# Mutating an antibody Fv against a cupin domain protein

The target is a cupin domain-containing protein from Actinomycetes: MTQHVPLADTRAVATPAATMRTYAAPSTAPGLPLAVWRTELPAGSAGPLHRIDVDHVVVVVQGTLVAEVDGVRSELPAGDGIVLPAGRPRRLAAGPGADVVTLTSALPGSQAQVGDGDPVAVPWAS

The starting Fv is: VH: QVQLVQSGAEVKKPGASVKVSCKASGYTSEDDPMHWVRQAPGQGLEWIGYIRPYNGYAYYNQKFKNRVTMTRDTSTSTAYMELSRLRSEDTAVYYCARSRDYPFRPGKTEYIWGQGTTLTVSS VL: DIQMTQSPSSLSASVGDRVTITCKASQSLLKGGVIFLNWYQQKPGKAPKLLIYAASNLSSGVPSRFSGSGSGTDFTLTISPVQAEDFATYYCQQSLQRPYTFGAGTKLELK

Backbone model:
Amino acid sequence: MTQHVPLADTRAVATPAATMRTYAAPSTAPGLPLAVWRTELPAGSAGPLHRIDVDHVVVVVQGTLVAEVDGVRSELPAGDGIVLPAGRPRRLAAGPGADVVTLTSALPGSQAQVGDGDPVAVPWAS
Amino acid sequence: QVQLVQSGAEVKKPGASVKVSCKASGYTSEDDPMHWVRQAPGQGLEWIGYIRPYNGYAYYNQKFKNRVTMTRDTSTSTAYMELSRLRSEDTAVYYCARSRDYPFRPGKTEYIWGQGTTLTVSS
Amino acid sequence: DIQMTQSPSSLSASVGDRVTITCKASQSLLKGGVIFLNWYQQKPGKAPKLLIYAASNLSSGVPSRFSGSGSGTDFTLTISPVQAEDFATYYCQQSLQRPYTFGAGTKLELK
Repeated sequence: MTQHVPLADTRAVATPAATMRTYAAPSTAPGLPLAVWRTELPAGSAGPLHRIDVDHVVVVVQGTLVAEVDGVRSELPAGDGIVLPAGRPRRLAAGPGADVVTLTSALPGSQAQVGDGDPVAVPWAS
Repeated sequence: QVQLVQSGAEVKKPGASVKVSCKASGYTSEDDPMHWVRQAPGQGLEWIGYIRPYNGYAYYNQKFKNRVTMTRDTSTSTAYMELSRLRSEDTAVYYCARSRDYPFRPGKTEYIWGQGTTLTVSS
Repeated sequence: DIQMTQSPSSLSASVGDRVTITCKASQSLLKGGVIFLNWYQQKPGKAPKLLIYAASNLSSGVPSRFSGSGSGTDFTLTISPVQAEDFATYYCQQSLQRPYTFGAGTKLELK
């Protein structure tokens, strides 16, 4: 079924570091084998080092994304993408100069792990 | 067990600078911001800013712009706040506070506070 | 900057009472399904202690006699029943927009 999802109507989940807005996930598009969300990172913010149990494809829409994957740092300007392999430690951050906006796609129903903590469902992909 | 231990009390004259330290023990994490908050005698709490240990990014309340600098040393798990051009109204207790956020559990946060550092600025 | 207006500035209560402290933000604190409003307790000579995060969630180790509620701009901390150890100053704080800001505080005193 065709569904227009206006940005203003997206299901939003906020953390102190970022806001995630979901375009598609099991809770909003049952049976679709894909999750897609927007991430808004304020300038200078950084998420934690974490792992995800599925691959993520991230496309930078605005600003410069700083990605660390297995300790290897990349700076991605708007227009660039990055593939974040499942299980590999990653950290995503915004440079100090501007807010970062990304779009991420992944298989639905993924789990995240921070350090040695228990895996938890990724709320914006559920 | 996480603790924040701050440097001892300071007495300064107007125009001087002070540098307060805040050492975290019981864990090391670059992901958790270190906040600085002050409280003048008999007054409420005032947020000064924070520093993120991971990348050294600091954000300062504009009220303190050009007078405050926050730094950190990740090898010793220590954050620093320096306040320059001191005035008598800078007399306060200065707290460091670390926020531990749970990014995959929306809204969940914890705060650990240092014991406070008393600064007296007097002629 | 988001201004936080806290009332009353002080109140007196007896052990066993129900007390209510209010906090009003100059703009909504709701973003992404989370209300960025914290409550702190501070006793004289001590650092503040987080009681409630996200308007209504108890911090670890905080007794259930504390509760928080509220909508986008209007928030309430309730203590019921008040115990002897609850006589302290209480602060609300927004963490939505930098600079983060506190209410002026509410002193809870023994009647």

The site includes target residues V13 to P16, the loop from G44 to L49, the charged E68 and R91, and a largely nonpolar patch around V114, V120 and W124. Numbering is sequential along each chain, and binder residues are marked VH or VL.

All structures and outcomes here come from computation, not measurement. Each round mutates the template, the best design so far, and is compared with it.

## Round 1: VH D to F at position 101

VH D101, in CDR-H3, rests against target P16. What happens with phenylalanine in its place?

Predicted affinity decreases sharply. The model cannot place the variant reliably, so no contacts explain the drop.

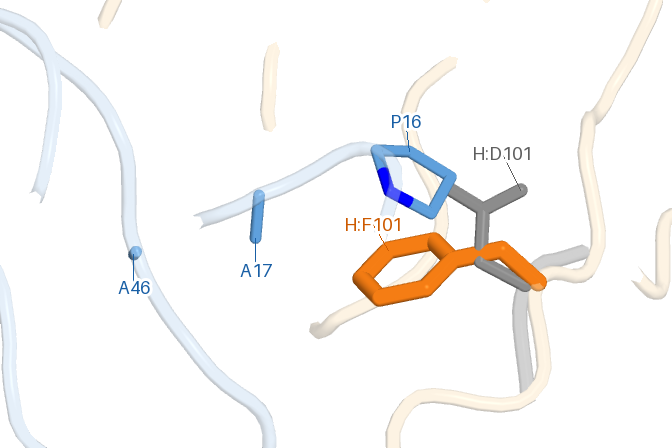
VH D to F at position 101, with the old side chain gray, the new one orange and target P16, A17 and A46 blue. Dashes in these pictures mark polar contacts in a single prediction; the description keeps to bonds found in a majority of the models.

## Round 2: VL G to R at position 32

VL G32, in CDR-L1, forms a backbone-to-backbone hydrogen bond with target A14. How does arginine fare here?

The mutation is predicted to be very damaging, and no dependable binding mode emerges. Such a close backbone approach may need glycine's small size or flexibility.

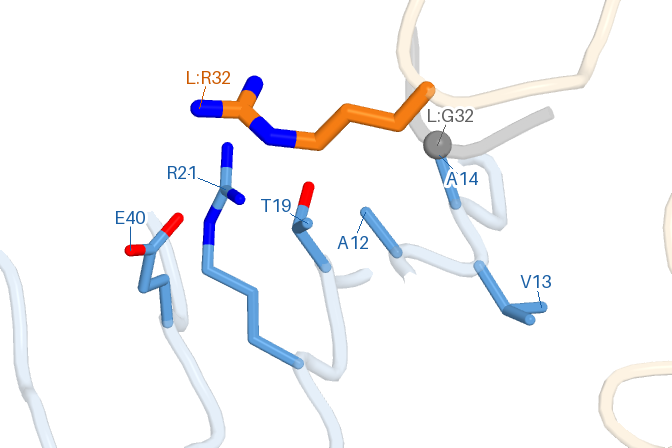
VL G to R at position 32, with target A12, V13, A14 and R21.

## Round 3: VH P to Y at position 33

VH P33, in CDR-H1, makes no lasting contact with the target. What does tyrosine do?

Predicted affinity increases, and this variant becomes the template. VH Y33 only grazes target P16 and A17. Elsewhere, VL K31 meets target A14, VH F104 leaves target I52, and VH R52 nears the like-charged target R91. These mixed changes hardly explain the gain, though replacing proline may let the loop settle differently.

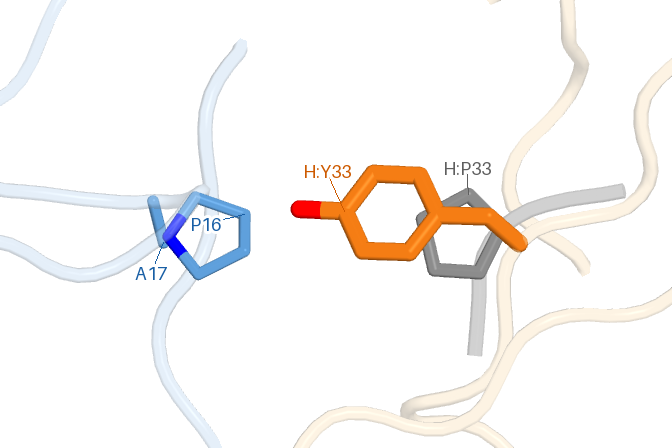
VH P to Y at position 33, with target P16 and A17.

## Round 4: VH D to G at position 31

VH D31 lies against target P48 and forms a salt bridge with target R91. What follows from a change to glycine?

The result is a much poorer predicted binder. VH G31 holds no stable contact, although VH E30 gains a hydrogen bond to the target L49 backbone and VH R52 is no longer near target R91. Losing the salt bridge and packing probably outweighs both.

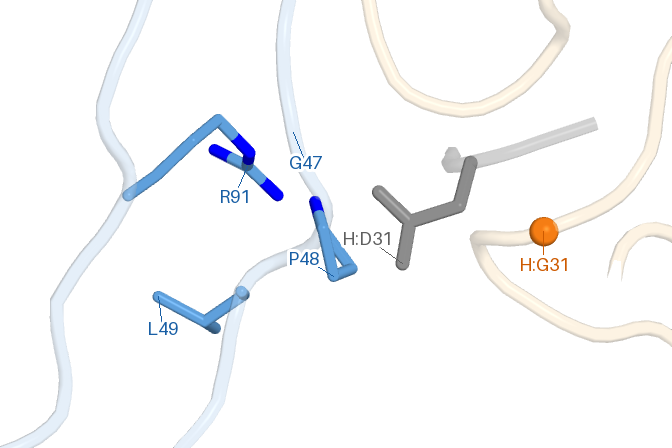
VH D to G at position 31, with target P48, L49 and R91.

## Round 5: VH Y to F at position 54 and R to N at position 105

VH Y54 contacts target A46 and R91 and hydrogen-bonds to target E68, while VH R105 brushes target V120. How do phenylalanine and asparagine, respectively, compare?

The predicted effect is negative. VH F54 keeps the packing but has no hydroxyl for target E68, and VH N105 makes no persistent contact. Either loss could be responsible.

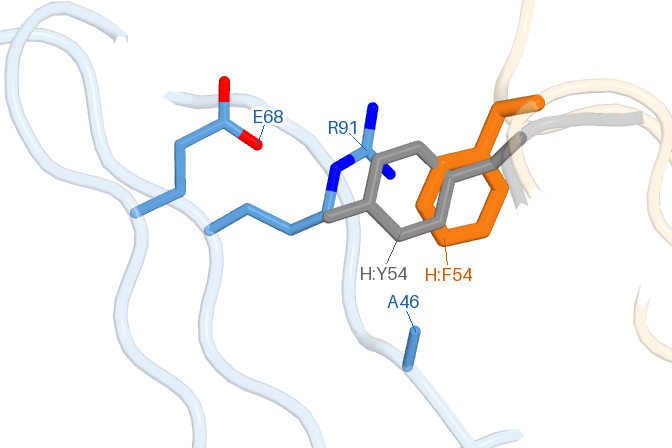
VH Y to F at position 54, with target A46, E68 and R91.

## Round 6: VH D to V at position 31 and D to W at position 101

VH D31 engages target P48 and R91, and VH D101 touches target P16. What if they become valine and tryptophan?

By the model, this variant is far less likely to bind, and its placement is uncertain. Valine cannot form the salt bridge, which fits round 4, but tryptophan may also contribute.

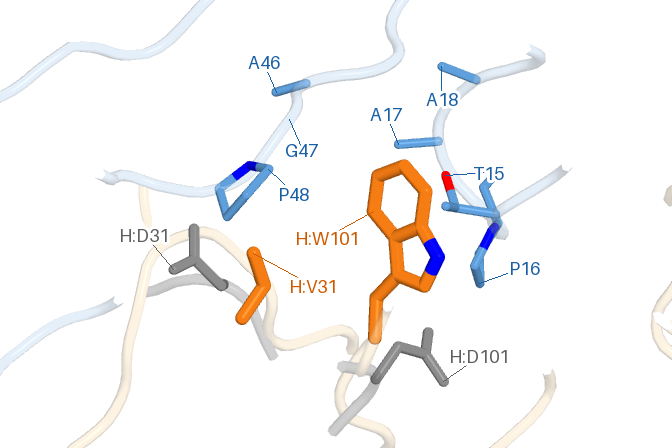
VH D to V at position 31 and D to W at position 101, overlaid on the template's pose, with target T15 to A18 and A46 to P48.

## Round 7: VH Y to E at position 33 and Y to R at position 54

VH Y33 skims target P16 and A17, while VH Y54 touches target A46 and R91 and bonds to target E68. What comes of glutamate and arginine here?

Predicted affinity falls steeply, with no trustworthy pose to inspect. Arginine might pair with target E68, but it could also repel target R91. The two mutations' effects cannot be separated.

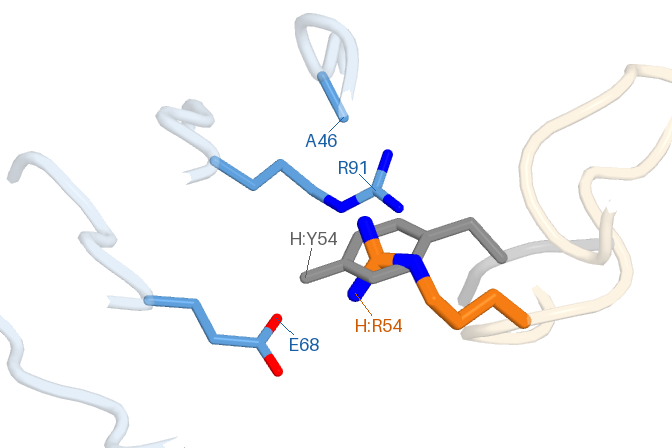
VH Y to R at position 54, overlaid on the template's pose, with target A46, E68 and R91.

## Round 8: VH R to S at position 105 and VL V to L at position 34

VH R105 lightly touches target V120, as VL V34 does target A14. How does the design respond to serine and leucine?

The pair is predicted to be damaging. VL L34 sits more firmly on target A14 and VL F36 reaches target P16, but VH S105 has no steady partner. Arginine may matter more than its light contact suggests, though the contacts do not settle this.

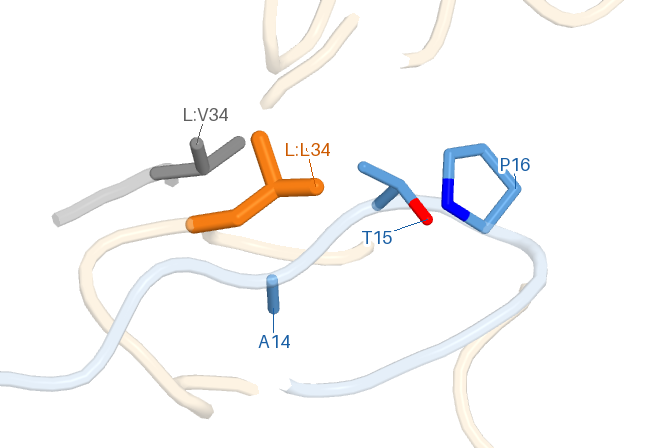
VL V to L at position 34, with target A14, T15 and P16.

## Round 9: VH D to F at position 101 and VL G to E at position 32

VH D101 still contacts target P16, and VL G32 still bonds to the target A14 backbone. What do phenylalanine and glutamate do together?

They give a far poorer predicted binder, which the model cannot position with confidence. This echoes rounds 1 and 2, and either mutation might suffice.

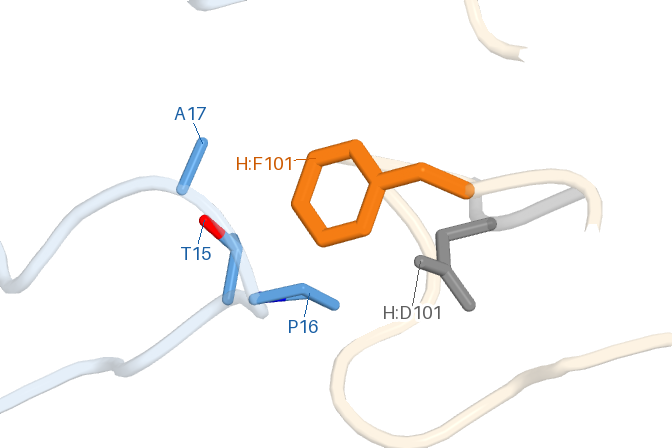
VH D to F at position 101, overlaid on the template's pose, with target T15, P16 and A17.

## Round 10: VH F to Y at position 104

VH F104 nestles among target H50, A112, V114, V120, V122 and W124. What is the effect of adding a hydroxyl?

Predicted affinity decreases. VH Y104 keeps those neighbours and adds a hydrogen bond to target H50. Burying a polar group in this mostly nonpolar pocket probably costs more than the bond repays.

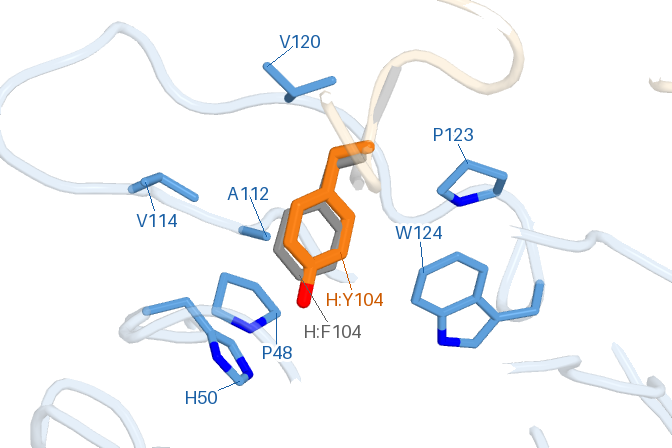
VH F to Y at position 104, with target H50, A112, V114, V120 and W124.

## Round 11: VL G to K at position 32 and F to H at position 36

VL G32 bonds to the target A14 backbone, and VL F36 lies against target A14 and T15. How do lysine and histidine perform?

The predicted effect is strongly negative, and no reliable complex results. Every charged replacement tried for VL G32 accompanies a large drop, suggesting a constraint of space or backbone shape, though histidine's share is unknown.

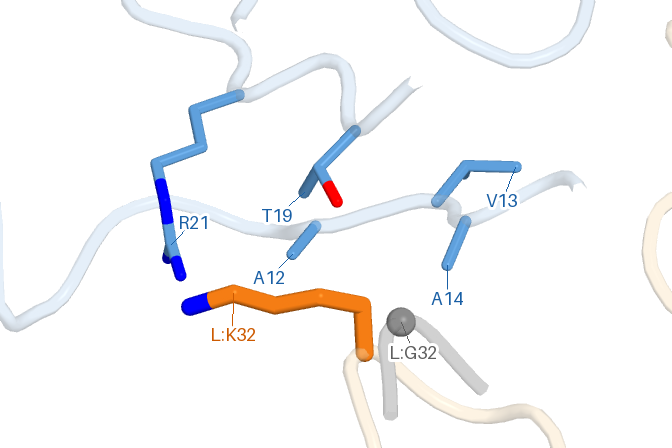
VL G to K at position 32, overlaid on the template's pose, with target A12, A14 and R21.

## Round 12: VH R to N at position 52 and VL F to Y at position 36

VH R52 hydrogen-bonds to the target A46 backbone and sits near target R91, while VL F36 contacts target A14 and T15. What changes with asparagine and tyrosine?

The pair is predicted to be advantageous and enters the template. VH N52 keeps the backbone bond without the positive charge, and VL Y36 both touches target A14 and bonds to its backbone. VH N55 gains a bond to the target G44 backbone, while VH Y33 and Y57 settle against target P16 and A43. VL K31 and G32 lose their contacts with target A14. Reduced repulsion and the new bonds may both help.

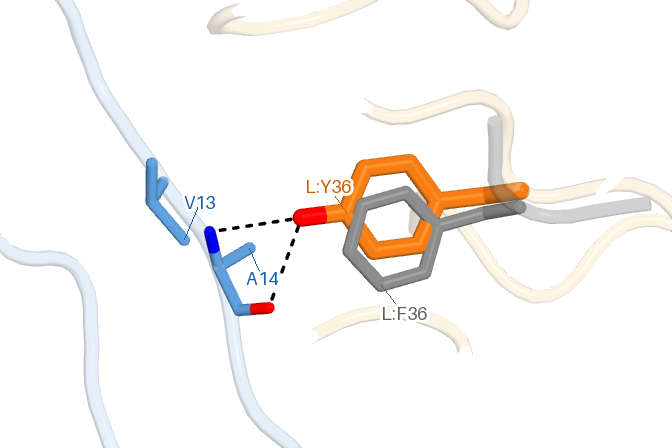
VL F to Y at position 36, with the earlier binder overlaid on the new pose beside target V13 and A14.

## Round 13: VH Y to F at position 57 and VL Y to E at position 36

VH Y57 rests on target A43 and G44 and bonds to the A43 backbone; VL Y36 touches and bonds to target A14. Where do phenylalanine and glutamate lead?

The variant is much less likely to bind, by the model. VH F57 keeps its packing without the bond, and VL E36 scarcely reaches target A14. VH Y33 and N52 also lose their hold on target P16 and A46. Losing the VL ring and several backbone bonds plausibly explains the drop, but neither mutation is isolated.

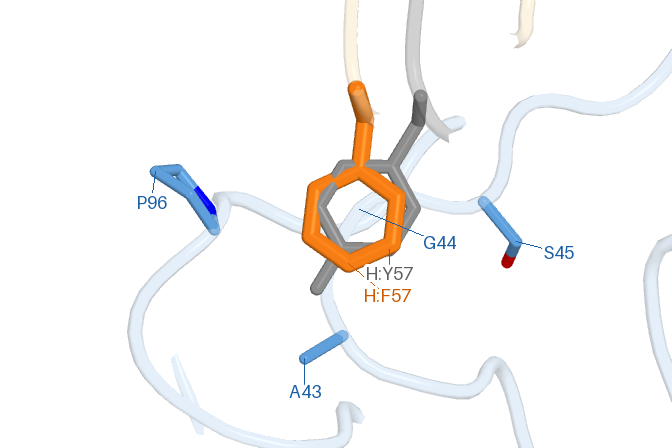
VH Y to F at position 57, with target A43, G44, S45 and P96.

## Round 14: VH D to Y at position 101 and VL K to S at position 31

VH D101 touches target P16, and VL K31 contacts target A12 near target R21. What do tyrosine and serine bring?

This is a better predicted binder, and it becomes the template. VH Y101 lies against target T15, P16 and P48 and hydrogen-bonds to T15, while VL S31 bonds to the target A12 backbone. VH Y50 and P103 gain packing on target P16 and V114, and VH Y57 trades target A43 for S45.

The hydroxyl may distinguish tyrosine from the earlier phenylalanine, and serine may relieve repulsion from target R21. However, the template has changed since those rounds, and neither mutation can take sole credit.

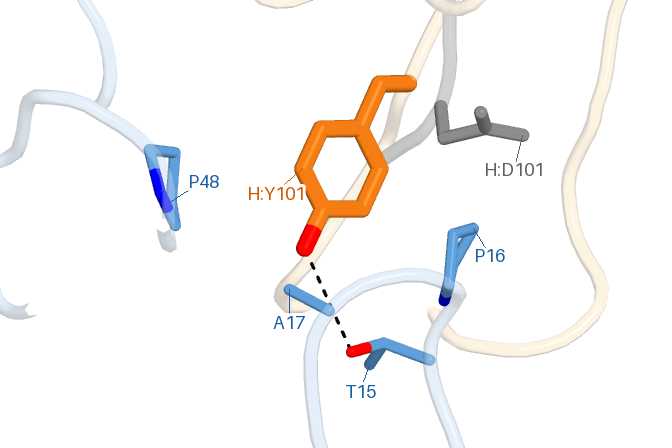
VH D to Y at position 101, with target T15, P16, A17 and P48.

## Round 15: VH R to L at position 105 and VL Y to F at position 36

VH R105 now leans on target V120, and VL Y36 touches target A14 and bonds to its backbone. How do leucine and phenylalanine compare?

Predicted affinity decreases greatly. VH L105 only grazes target V120, and VL F36 keeps its packing but loses the bond. VH Y50 and N52 also lose bonds to the target P16 and A46 backbones, suggesting that the pair disturbs the wider interface.

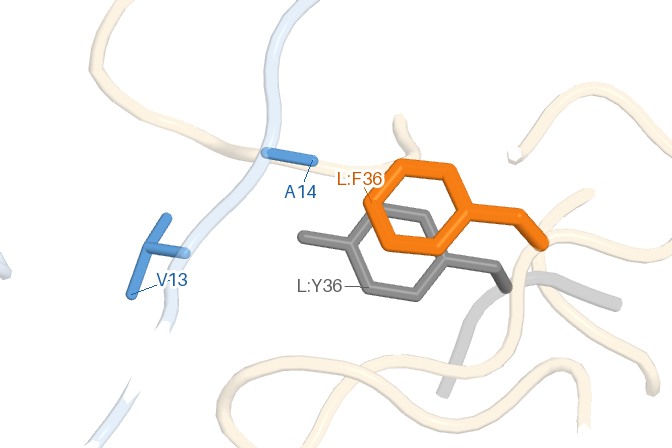
VL Y to F at position 36, with target V13 and A14.

## The resulting design

The best design comes from round 14 and is a far better predicted binder than the start. In VH it carries P to Y at position 33, R to N at position 52 and D to Y at position 101. In VL it carries K to S at position 31 and F to Y at position 36.

Its sequence is: VH: QVQLVQSGAEVKKPGASVKVSCKASGYTSEDDYMHWVRQAPGQGLEWIGYINPYNGYAYYNQKFKNRVTMTRDTSTSTAYMELSRLRSEDTAVYYCARSRYYPFRPGKTEYIWGQGTTLTVSS VL: DIQMTQSPSSLSASVGDRVTITCKASQSLLSGGVIYLNWYQQKPGKAPKLLIYAASNLSSGVPSRFSGSGSGTDFTLTISPVQAEDFATYYCQQSLQRPYTFGAGTKLELK

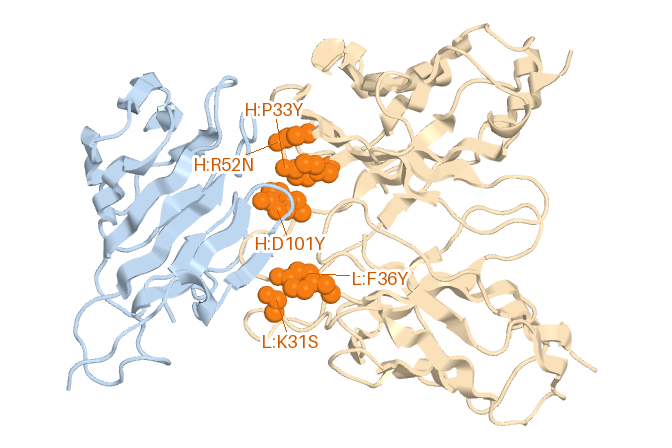
The final complex, with the target pale blue, the binder pale orange and side chains that differ from the start as orange spheres.

## What this target wants

Single mutations give the clearest guidance. The predictions favor aspartate at VH 31 facing target R91, phenylalanine at VH 104 in the nonpolar pocket, glycine at VL 32 beside the target backbone, and tyrosine over proline at VH 33.

With the weaker evidence of paired mutations, they favor tyrosines that both pack and hydrogen-bond at VH 54, VH 101 and VL 36, small neutral polar residues at VH 52 and VL 31, and keeping VH Y57 and R105.

They disfavor positive charge near target R91 or R21, a charged side chain at VL 32, a hydroxyl at VH 104, and phenylalanine where tyrosine's hydroxyl reaches a polar partner outside the pocket.